The target is the DUF6968 domain-containing protein from Nocardia, and the binder is a nanobody; residues are numbered sequentially along each chain.

Target sequence: MTSIDLNDYGEFGDPIATRELISGETGGPVVVDIGAPRPHPAGWVCPYRITGIGSEPITRGVPGVDSMQALQDAVLIVGDVLASTGHPVTFHGGEPGLRRLSDR

Starting nanobody sequence: QVQLVETGGGLVQAGGSLRLSCATSGFTFIPLYMGWYRQAPGKERELVASIAHNGLTLYADSVKGRFTISRDNAKNTISLEMNSLKPDDTAVYYCNIDDATSNDNDNWGQGTQVTVSS

Structure prediction before any mutation:
Amino acid sequence: MTSIDLNDYGEFGDPIATRELISGETGGPVVVDIGAPRPHPAGWVCPYRITGIGSEPITRGVPGVDSMQALQDAVLIVGDVLASTGHPVTFHGGEPGLRRLSDR
Amino acid sequence: QVQLVETGGGLVQAGGSLRLSCATSGFTFIPLYMGWYRQAPGKERELVASIAHNGLTLYADSVKGRFTISRDNAKNTISLEMNSLKPDDTAVYYCNIDDATSNDNDNWGQGTQVTVSS
């Protein structure tokens, strides 16, 4: 293996957690899925997937030293990713309710 | 798209040292994984060293103990300190960043040539 690829985690599978948001730009859905953490050459990887911003889903594997760290960081990084896009989203008419790694 | 500029390569005698730097364009990004890769003529590009957002580092066995990857978030740079250089380290060195905000992280700069003479 000549490189580490965080997206080389196999199938996303059934999400273990999901939040459906509404786009302030389009009025359509923006869906955040968290996949199950799994072993990976980088230790552990927890995938996330955001659909509804742009033409393609945003998906990445978030590395961690164990499954707990990978999961915790994936949830926080999704919050940062949404904020960084500048794409307005709401949850039931209010704030998206996702904490961010940058909030710590 | 992040833009990457590698610097610090050059010609050095075996046993010498070099420090490579990778500058990124000024824009907000969330780097999940940053790495240095190298490619010698006629060979596939290979991972040399990597550092994850949480600070976890990995090194190719061929460079362990000789190379050190580091990150300076204040300056938006990653670096590779290369000590005890060998002729086999001769290659073009590239940095790459896997950014959480982009699906397309297959961006490579021109690289920086490292040549180690015996």

The structures and binding effects described here are all computed by a model, not measured in a laboratory.

The first variant carries one mutation in the third binding loop, CDR3: glycine in place of Ala100. In the starting nanobody, the backbone of Ala100 hydrogen-bonds to the target's Tyr48. The variant is predicted to bind better and becomes the best design so far. Gly100 keeps the backbone bond to Tyr48, while contacts shift nearby: the binder's Phe29 now meets the target's Ser84, Leu56 reaches Pro63, and Leu32 trades Ile77 for Val62. The backbone bond from the binder's Asp99 to the target's Arg60 is lost. Glycine's lack of a side chain may let the loop sit more comfortably against the target.

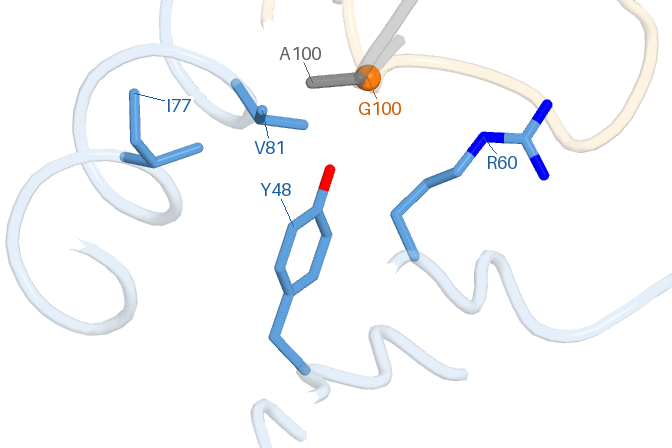
Close-up of glycine in place of Ala100, with the old side chain gray, the new one orange and the target's Tyr48, Arg60, Ile77 and Val81 blue. Throughout, dashed lines are the polar contacts of just the one model drawn; a bond that most other predictions lack is treated as absent in the text.

The next variant places tyrosine in place of His53 in CDR2. His53 lies against the target's Pro63, Asp73, Ile77 and Leu101, and also hydrogen-bonds to Asp73. This variant ranks lower, so the best design so far keeps His53. Tyr53 still hydrogen-bonds to Asp73 and touches Ile77 and Leu101, but it exchanges Pro63 for Val62. Elsewhere, the binder's Leu32 loses Val62 and its Thr101 loses Val81. The new side chain makes much the same contacts as the old one, so they do not clearly explain the drop.

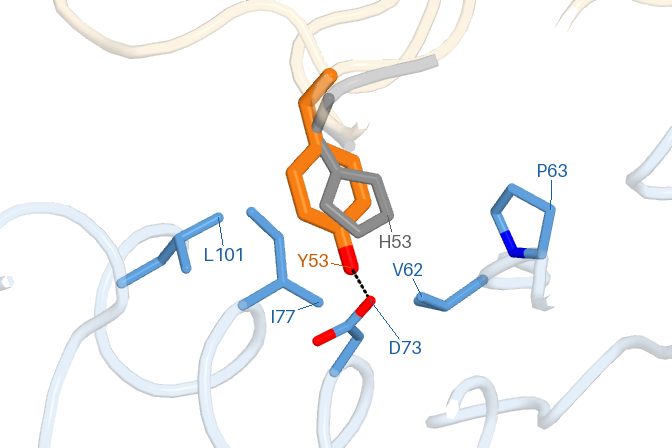
Close-up of tyrosine in place of His53, with the target's Val62, Pro63, Asp73, Ile77 and Leu101.

Also in CDR2, another variant has asparagine in place of Leu56, whose greasy side chain rests on the target's Pro63 and Gly64. The mutation is expected to reduce affinity, and Leu56 stays. The whole binder shifts in the modelled complex: Asn56 now touches the target's Gln69 and hydrogen-bonds to Asp73, while the neighboring His53 gives up its own bond to Asp73 and its contact with Pro63. A likely reason is that a polar side chain cannot replace leucine's nonpolar contact with the proline.

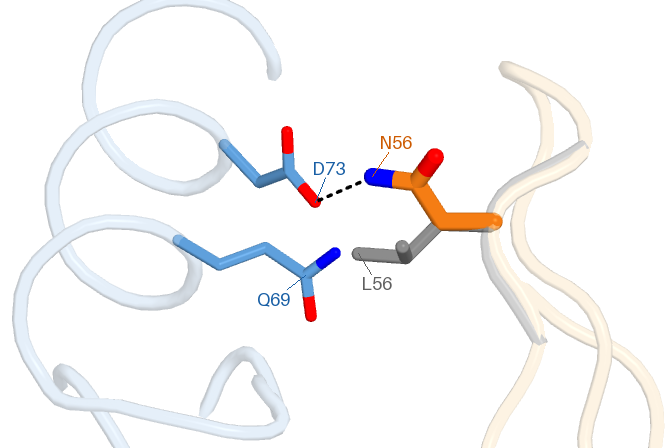
Close-up of asparagine in place of Leu56, the old binder laid onto the new pose, with the target's Gln69 and Asp73.

Four mutations come together in the following variant: isoleucine in place of Thr28, threonine in place of Leu56, tyrosine in place of Leu58, and asparagine in place of Asp98. Thr28 only grazes the target's Ser84. Leu56 covers Pro63 and Gly64, Leu58 sits on Leu6 and Ala42, and Asp98 forms a salt bridge with Arg60 and a hydrogen bond to Asn7. The variant is predicted to bind far worse and is set aside. The model finds no reliable placement for it, so there are no new contacts to interpret. Asparagine's lack of charge would cost the salt bridge to Arg60, which may contribute, but the four effects cannot be separated.

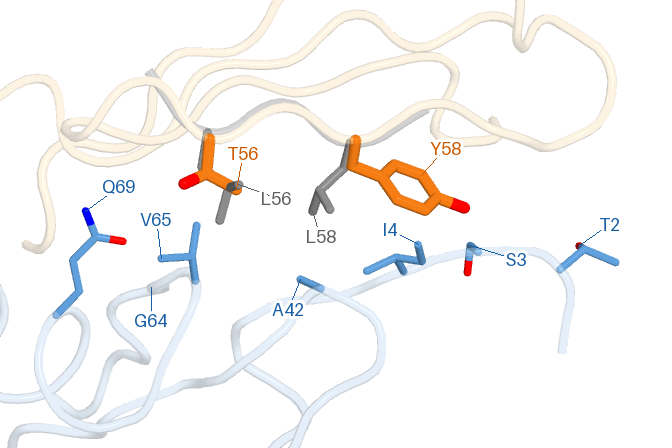
Close-up of threonine in place of Leu56 and tyrosine in place of Leu58, the variant laid onto the earlier design's pose, with the target's Thr2, Ser3, Ile4, Ala42, Gly64, Val65 and Gln69.

Next, histidine in place of Leu58 is paired with asparagine in place of Gly100. In the best design so far, Leu58 packs against the target's Leu6 and Ala42, and the backbone of Gly100 bonds to Tyr48. The pair ranks far lower and is not carried forward. Its binding pose is too uncertain to read contacts from. Histidine is more polar than leucine and may suit the nonpolar surface at Leu6 poorly, though the asparagine could be equally to blame.

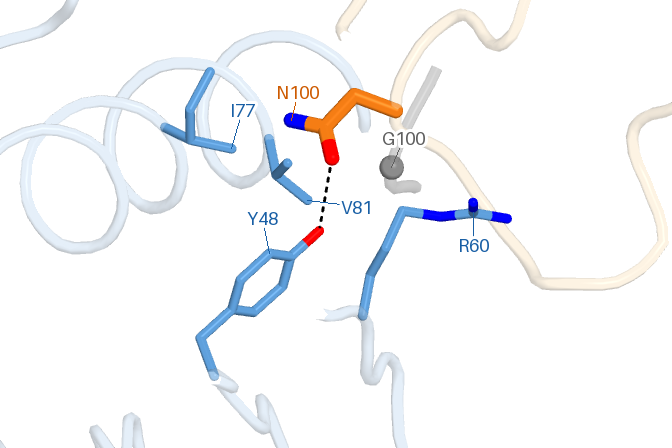
Close-up of asparagine in place of Gly100, with the target's Tyr48, Arg60, Ile77 and Val81.

Attention moves to CDR1, with phenylalanine in place of Tyr33. Tyr33 lies on the target's Leu6 and hydrogen-bonds to Asn7. Removing its hydroxyl group is expected to reduce affinity, and the best design so far is unchanged. Phe33 stays on Leu6 and adds Pro63, and the binder's Leu32 regains Ile77, but the bond to Asn7 is gone. The extra nonpolar contact probably does not make up for that lost bond.

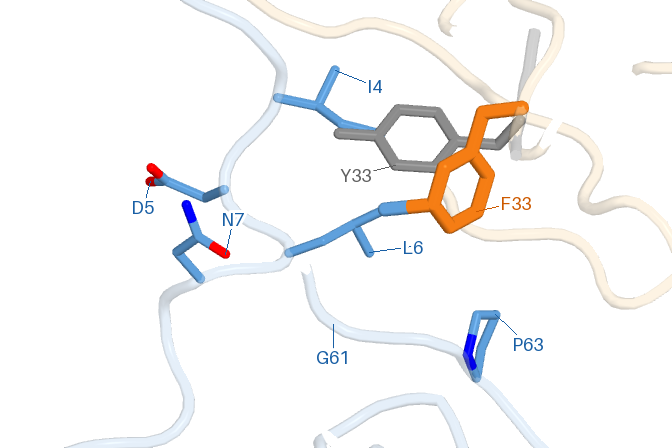
Close-up of phenylalanine in place of Tyr33, with the target's Ile4, Asp5, Leu6, Asn7, Gly61 and Pro63.

A subtler variant has serine in place of Thr101 in CDR3. Thr101 rests on the target's Val81 and Thr85. The variant ranks lower, and Thr101 is retained. Ser101 makes only marginal contact with Ile58, Val81 and Ser84. Serine lacks threonine's methyl group, and that small loss of nonpolar surface is a plausible reason for the weaker prediction.

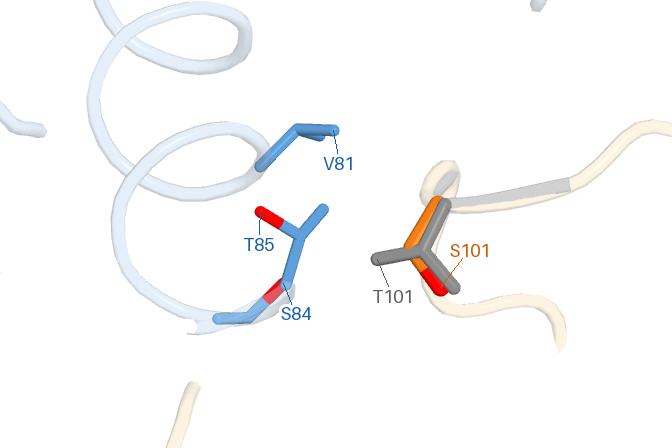
Close-up of serine in place of Thr101, with the target's Val81, Ser84 and Thr85.

Position 100 is tested again with phenylalanine in place of Gly100, the residue whose backbone bonds to the target's Tyr48. The variant is predicted to bind worse, and glycine stays. The modelled complex is not dependable enough to show where the new ring goes. A large aromatic side chain may simply be too bulky for this part of the loop.

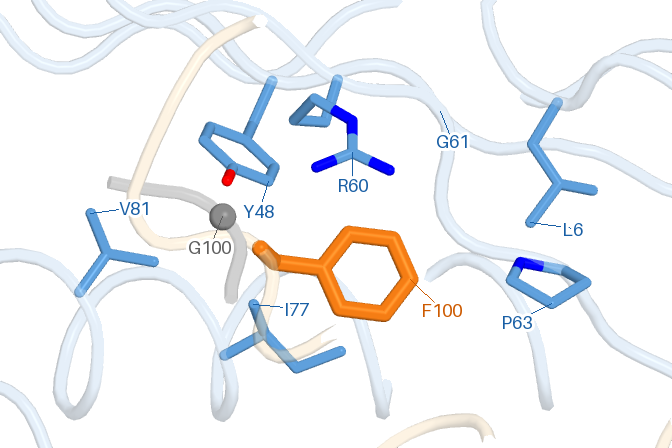
Close-up of phenylalanine in place of Gly100, with the target's Leu6, Tyr48, Arg60, Gly61, Pro63, Ile77 and Val81.

Two polar residues change in the next variant: threonine in place of Asn54 and isoleucine in place of Asn103. The side chain of Asn54 hydrogen-bonds to the backbone of the target's Pro63. That of Asn103 does the same with Pro57 and Thr59, while its backbone bonds to Arg60. The variant ranks far lower, leaving both asparagines in place. No trustworthy pose emerges. Isoleucine's side chain cannot form hydrogen bonds, so the links to Pro57 and Thr59 would be lost, but the contribution of threonine remains unknown.

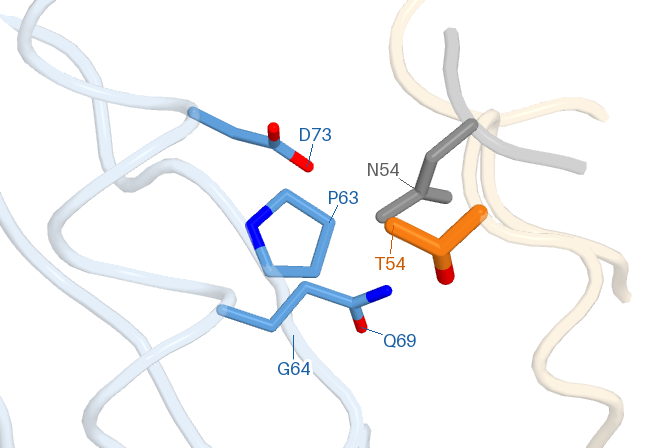
Close-up of threonine in place of Asn54, with the target's Pro63, Gly64, Gln69 and Asp73.

A broader variant combines serine in place of Leu32, valine in place of Ala52, isoleucine in place of Leu56 and tyrosine in place of Leu58. Leu32 touches the target's Arg60 and Val62, Ala52 touches Pro63, Leu56 covers Pro63 and Gly64, and Leu58 meets Leu6 and Ala42. Together the mutations are expected to reduce affinity greatly, and none is kept. The model cannot settle the binder's position. Serine offers less nonpolar surface than leucine, which may hurt at position 32, but no single mutation can be held responsible.

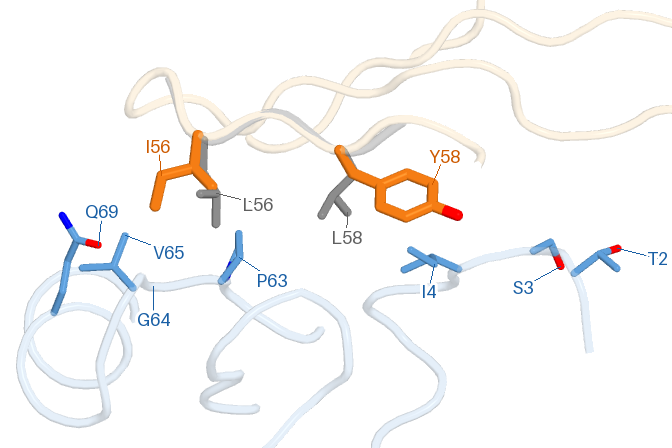
Close-up of tyrosine in place of Leu58 and isoleucine in place of Leu56, the variant laid onto the earlier design's pose, with the target's Thr2, Ser3, Ile4, Pro63, Gly64, Val65 and Gln69.

Phenylalanine in place of Leu58 is then joined by serine in place of Asn103. Leu58 contacts the target's Leu6 and Ala42; the Asn103 side chain bonds to the backbones of Pro57 and Thr59, and its own backbone to Arg60. This variant is predicted to bind far worse, so the best design so far stands. Its pose is again unclear. The flat ring of phenylalanine may fit less well than leucine beside Leu6 and Ala42, but the pairing leaves the role of serine open.

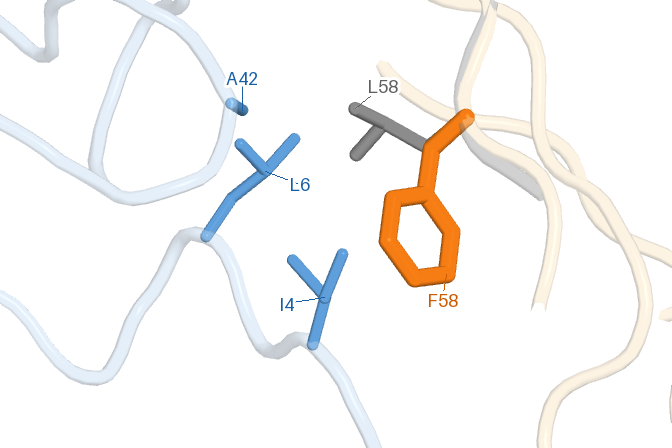
Close-up of phenylalanine in place of Leu58, the variant laid onto the earlier design's pose, with the target's Ile4, Leu6 and Ala42.

Tyrosine in place of Gly100 offers both an aromatic ring and a hydroxyl group at the position whose backbone bonds to the target's Tyr48. It ranks far lower, and Gly100 remains. No new contact can be assigned with confidence. As with phenylalanine, the size of the side chain is the likeliest problem.

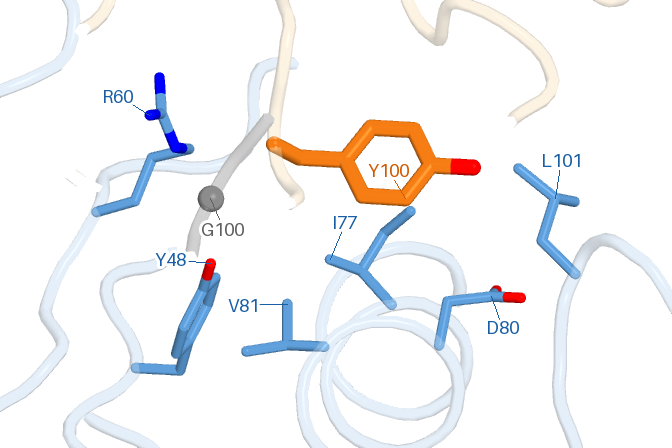
Close-up of tyrosine in place of Gly100, with the target's Tyr48, Arg60, Ile77, Asp80, Val81 and Leu101.

The next pair is tryptophan in place of Tyr33 and isoleucine in place of Leu58. Tyr33 packs on the target's Leu6 and bonds to Asn7, while Leu58 packs on Leu6 and Ala42. The variant is predicted to bind far better and becomes the best design so far. Trp33 spreads over Leu6, Ala42 and Pro63, without the bond to Asn7, and Ile58 touches Ile4, Leu6 and Pro41. The binder's Phe29 gains Val81 and its Leu47 gains Leu6; Leu32 moves from Arg60 and Val62 to Ile77, and His53 loses Leu101. Tryptophan's large aromatic surface may more than repay the lost hydrogen bond, though the gain belongs to the pair.

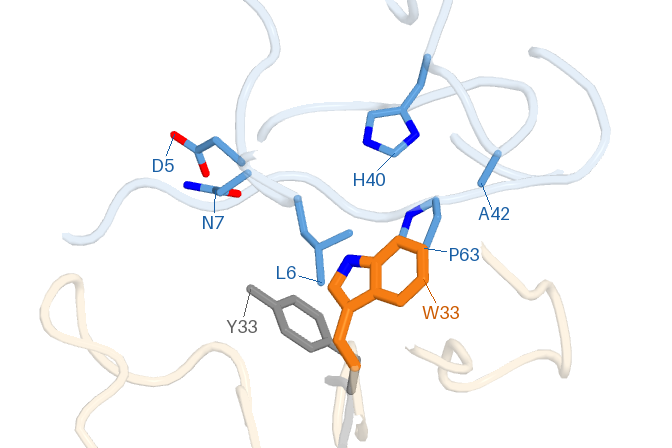
Close-up of tryptophan in place of Tyr33, with the target's Asp5, Leu6, Asn7, His40, Ala42 and Pro63.

On this new background, arginine in place of Asn103 tests a long, charged side chain. Asn103 bonds through its side chain to the backbones of the target's Pro57 and Thr59, and through its backbone to Arg60. The variant ranks lower and is not carried forward. Arg103 instead hydrogen-bonds to the backbone of Ser84 and lies on Thr85, while the binder's Leu32 regains Arg60. The new bond probably does not compensate for the several that are lost.

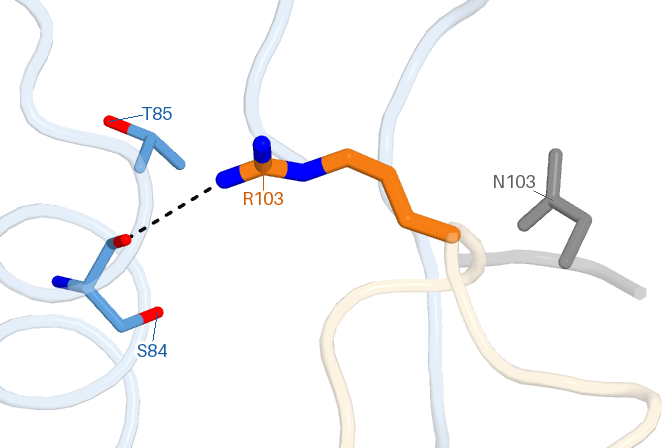
Close-up of arginine in place of Asn103, the old binder laid onto the new pose, with the target's Ser84 and Thr85.

Four mutations follow at once: valine in place of Phe29, tyrosine in place of His53, leucine in place of Asp99, and serine in place of Asn103. Phe29 packs on the target's Asp80, Val81 and Ser84. His53 touches Pro63, Asp73 and Ile77 and bonds to Asp73. Asp99 has no steady contact, and Asn103 holds Pro57, Thr59 and Arg60. The variant is predicted to bind better and is the best design so far. Val29 keeps only Asp80, and Leu99 still has no steady contact. Ser103 preserves all of Asn103's hydrogen bonds. Tyr53 keeps the bond to Asp73, adds one to the backbone of Pro63, and also covers Val62 and Leu101. These added contacts may help, but the gain cannot be assigned to tyrosine alone.

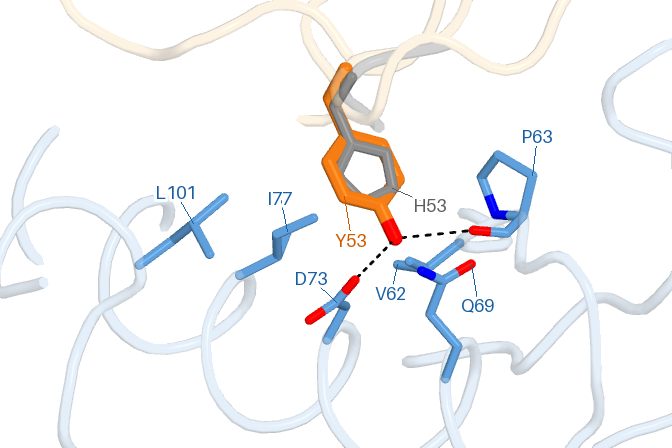
Close-up of tyrosine in place of His53, with the target's Val62, Pro63, Gln69, Asp73, Ile77 and Leu101.

Tyrosine in place of Ser50 now accompanies leucine in place of Gly100. Ser50 makes only slight contact with the target's Leu6, and the Gly100 backbone bonds to Tyr48. The variant is expected to reduce affinity sharply, and both original residues stay. The predicted complex is unreliable. Both new side chains are much larger than the old ones, so crowding is plausible at either position.

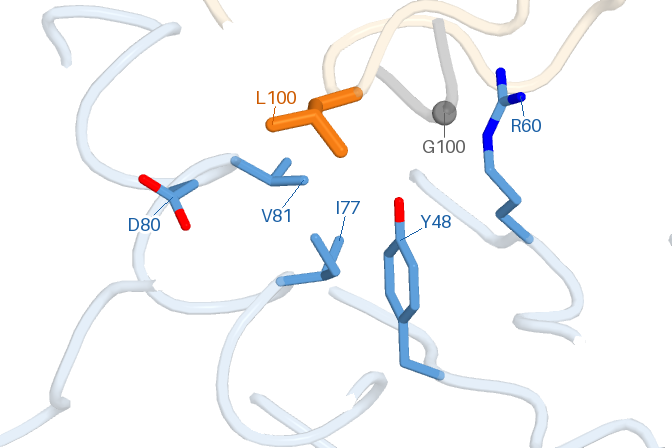
Close-up of leucine in place of Gly100, with the target's Tyr48, Arg60, Ile77, Asp80 and Val81.

Another variant has isoleucine in place of Ser50, phenylalanine in place of Asn54, phenylalanine in place of Tyr59, and glycine in place of Ser103. Ser50 and Tyr59 lie at the edge of contact, near the target's Leu6 and Ile4 respectively. The Asn54 side chain bonds to Gln69 and to the backbone of Pro63, and Ser103 bonds to Pro57, Thr59 and Arg60. The variant ranks far lower and is rejected. It has no dependable pose. Phenylalanine and glycine cannot supply the side-chain hydrogen bonds of Asn54 and Ser103, a likely but unseparated cause.

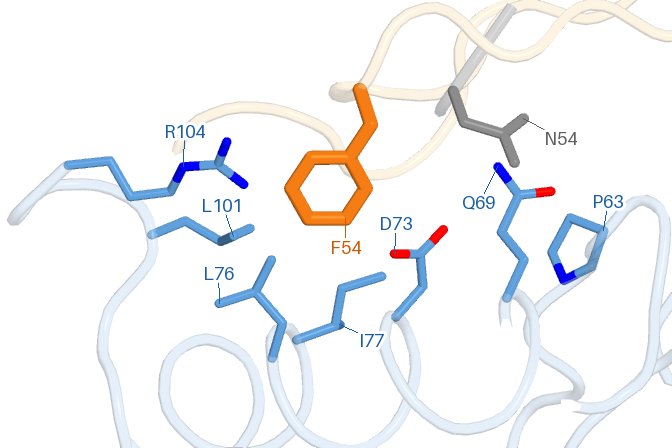
Close-up of phenylalanine in place of Asn54, with the target's Pro63, Gln69, Asp73, Leu76, Ile77, Leu101 and Arg104.

The overall best is therefore the design with Val29, Tyr53, Leu99 and Ser103, which also carries Gly100, Trp33 and Ile58 from earlier variants. It is predicted to bind far better than the starting nanobody.

Final nanobody sequence: QVQLVETGGGLVQAGGSLRLSCATSGFTVIPLWMGWYRQAPGKERELVASIAYNGLTIYADSVKGRFTISRDNAKNTISLEMNSLKPDDTAVYYCNIDLGTSSDNDNWGQGTQVTVSS

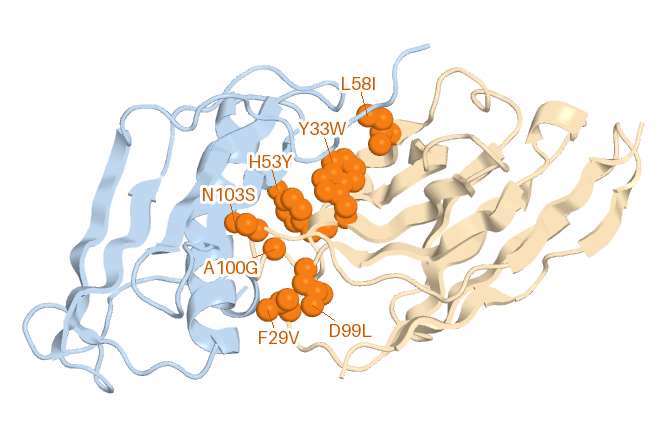
The whole final complex, with the target pale blue, the binder pale orange and the side chains that differ from the start shown as orange spheres.

The predictions favor a binder that joins nonpolar packing to well-placed hydrogen bonds. At position 33, a broad aromatic side chain suits the target's Leu6, Ala42 and Pro63: tryptophan does well alongside Ile58, whereas phenylalanine alone falls short of tyrosine. Position 58 favors an aliphatic residue, leucine or isoleucine, near Ile4 and Leu6; tyrosine, phenylalanine and histidine appear only in failing combinations, so the case against them is suggestive. Leucine at position 56 serves Pro63 and Gly64 better than asparagine does.

In CDR3, position 100 calls for glycine. Alanine ranks lower, phenylalanine and tyrosine do worse as single mutations, and asparagine and leucine occur only in poor combinations. Position 103 needs a short polar side chain to reach the backbones of Pro57 and Thr59: asparagine and serine both make these bonds, while arginine loses them. Thr101 is preferable to serine beside Val81. Asp98 is worth keeping for its charge opposite the target's Arg60, and Asn54 for its hydrogen bonds, although neither has been tested alone.

Position 53 remains open: tyrosine ranks below histidine when tested by itself, yet belongs to the best combination, so its value may depend on its surroundings. The main things to avoid are bulk at position 100, loss of the side-chain hydrogen bonds at 103, and several simultaneous changes at contacts that already work.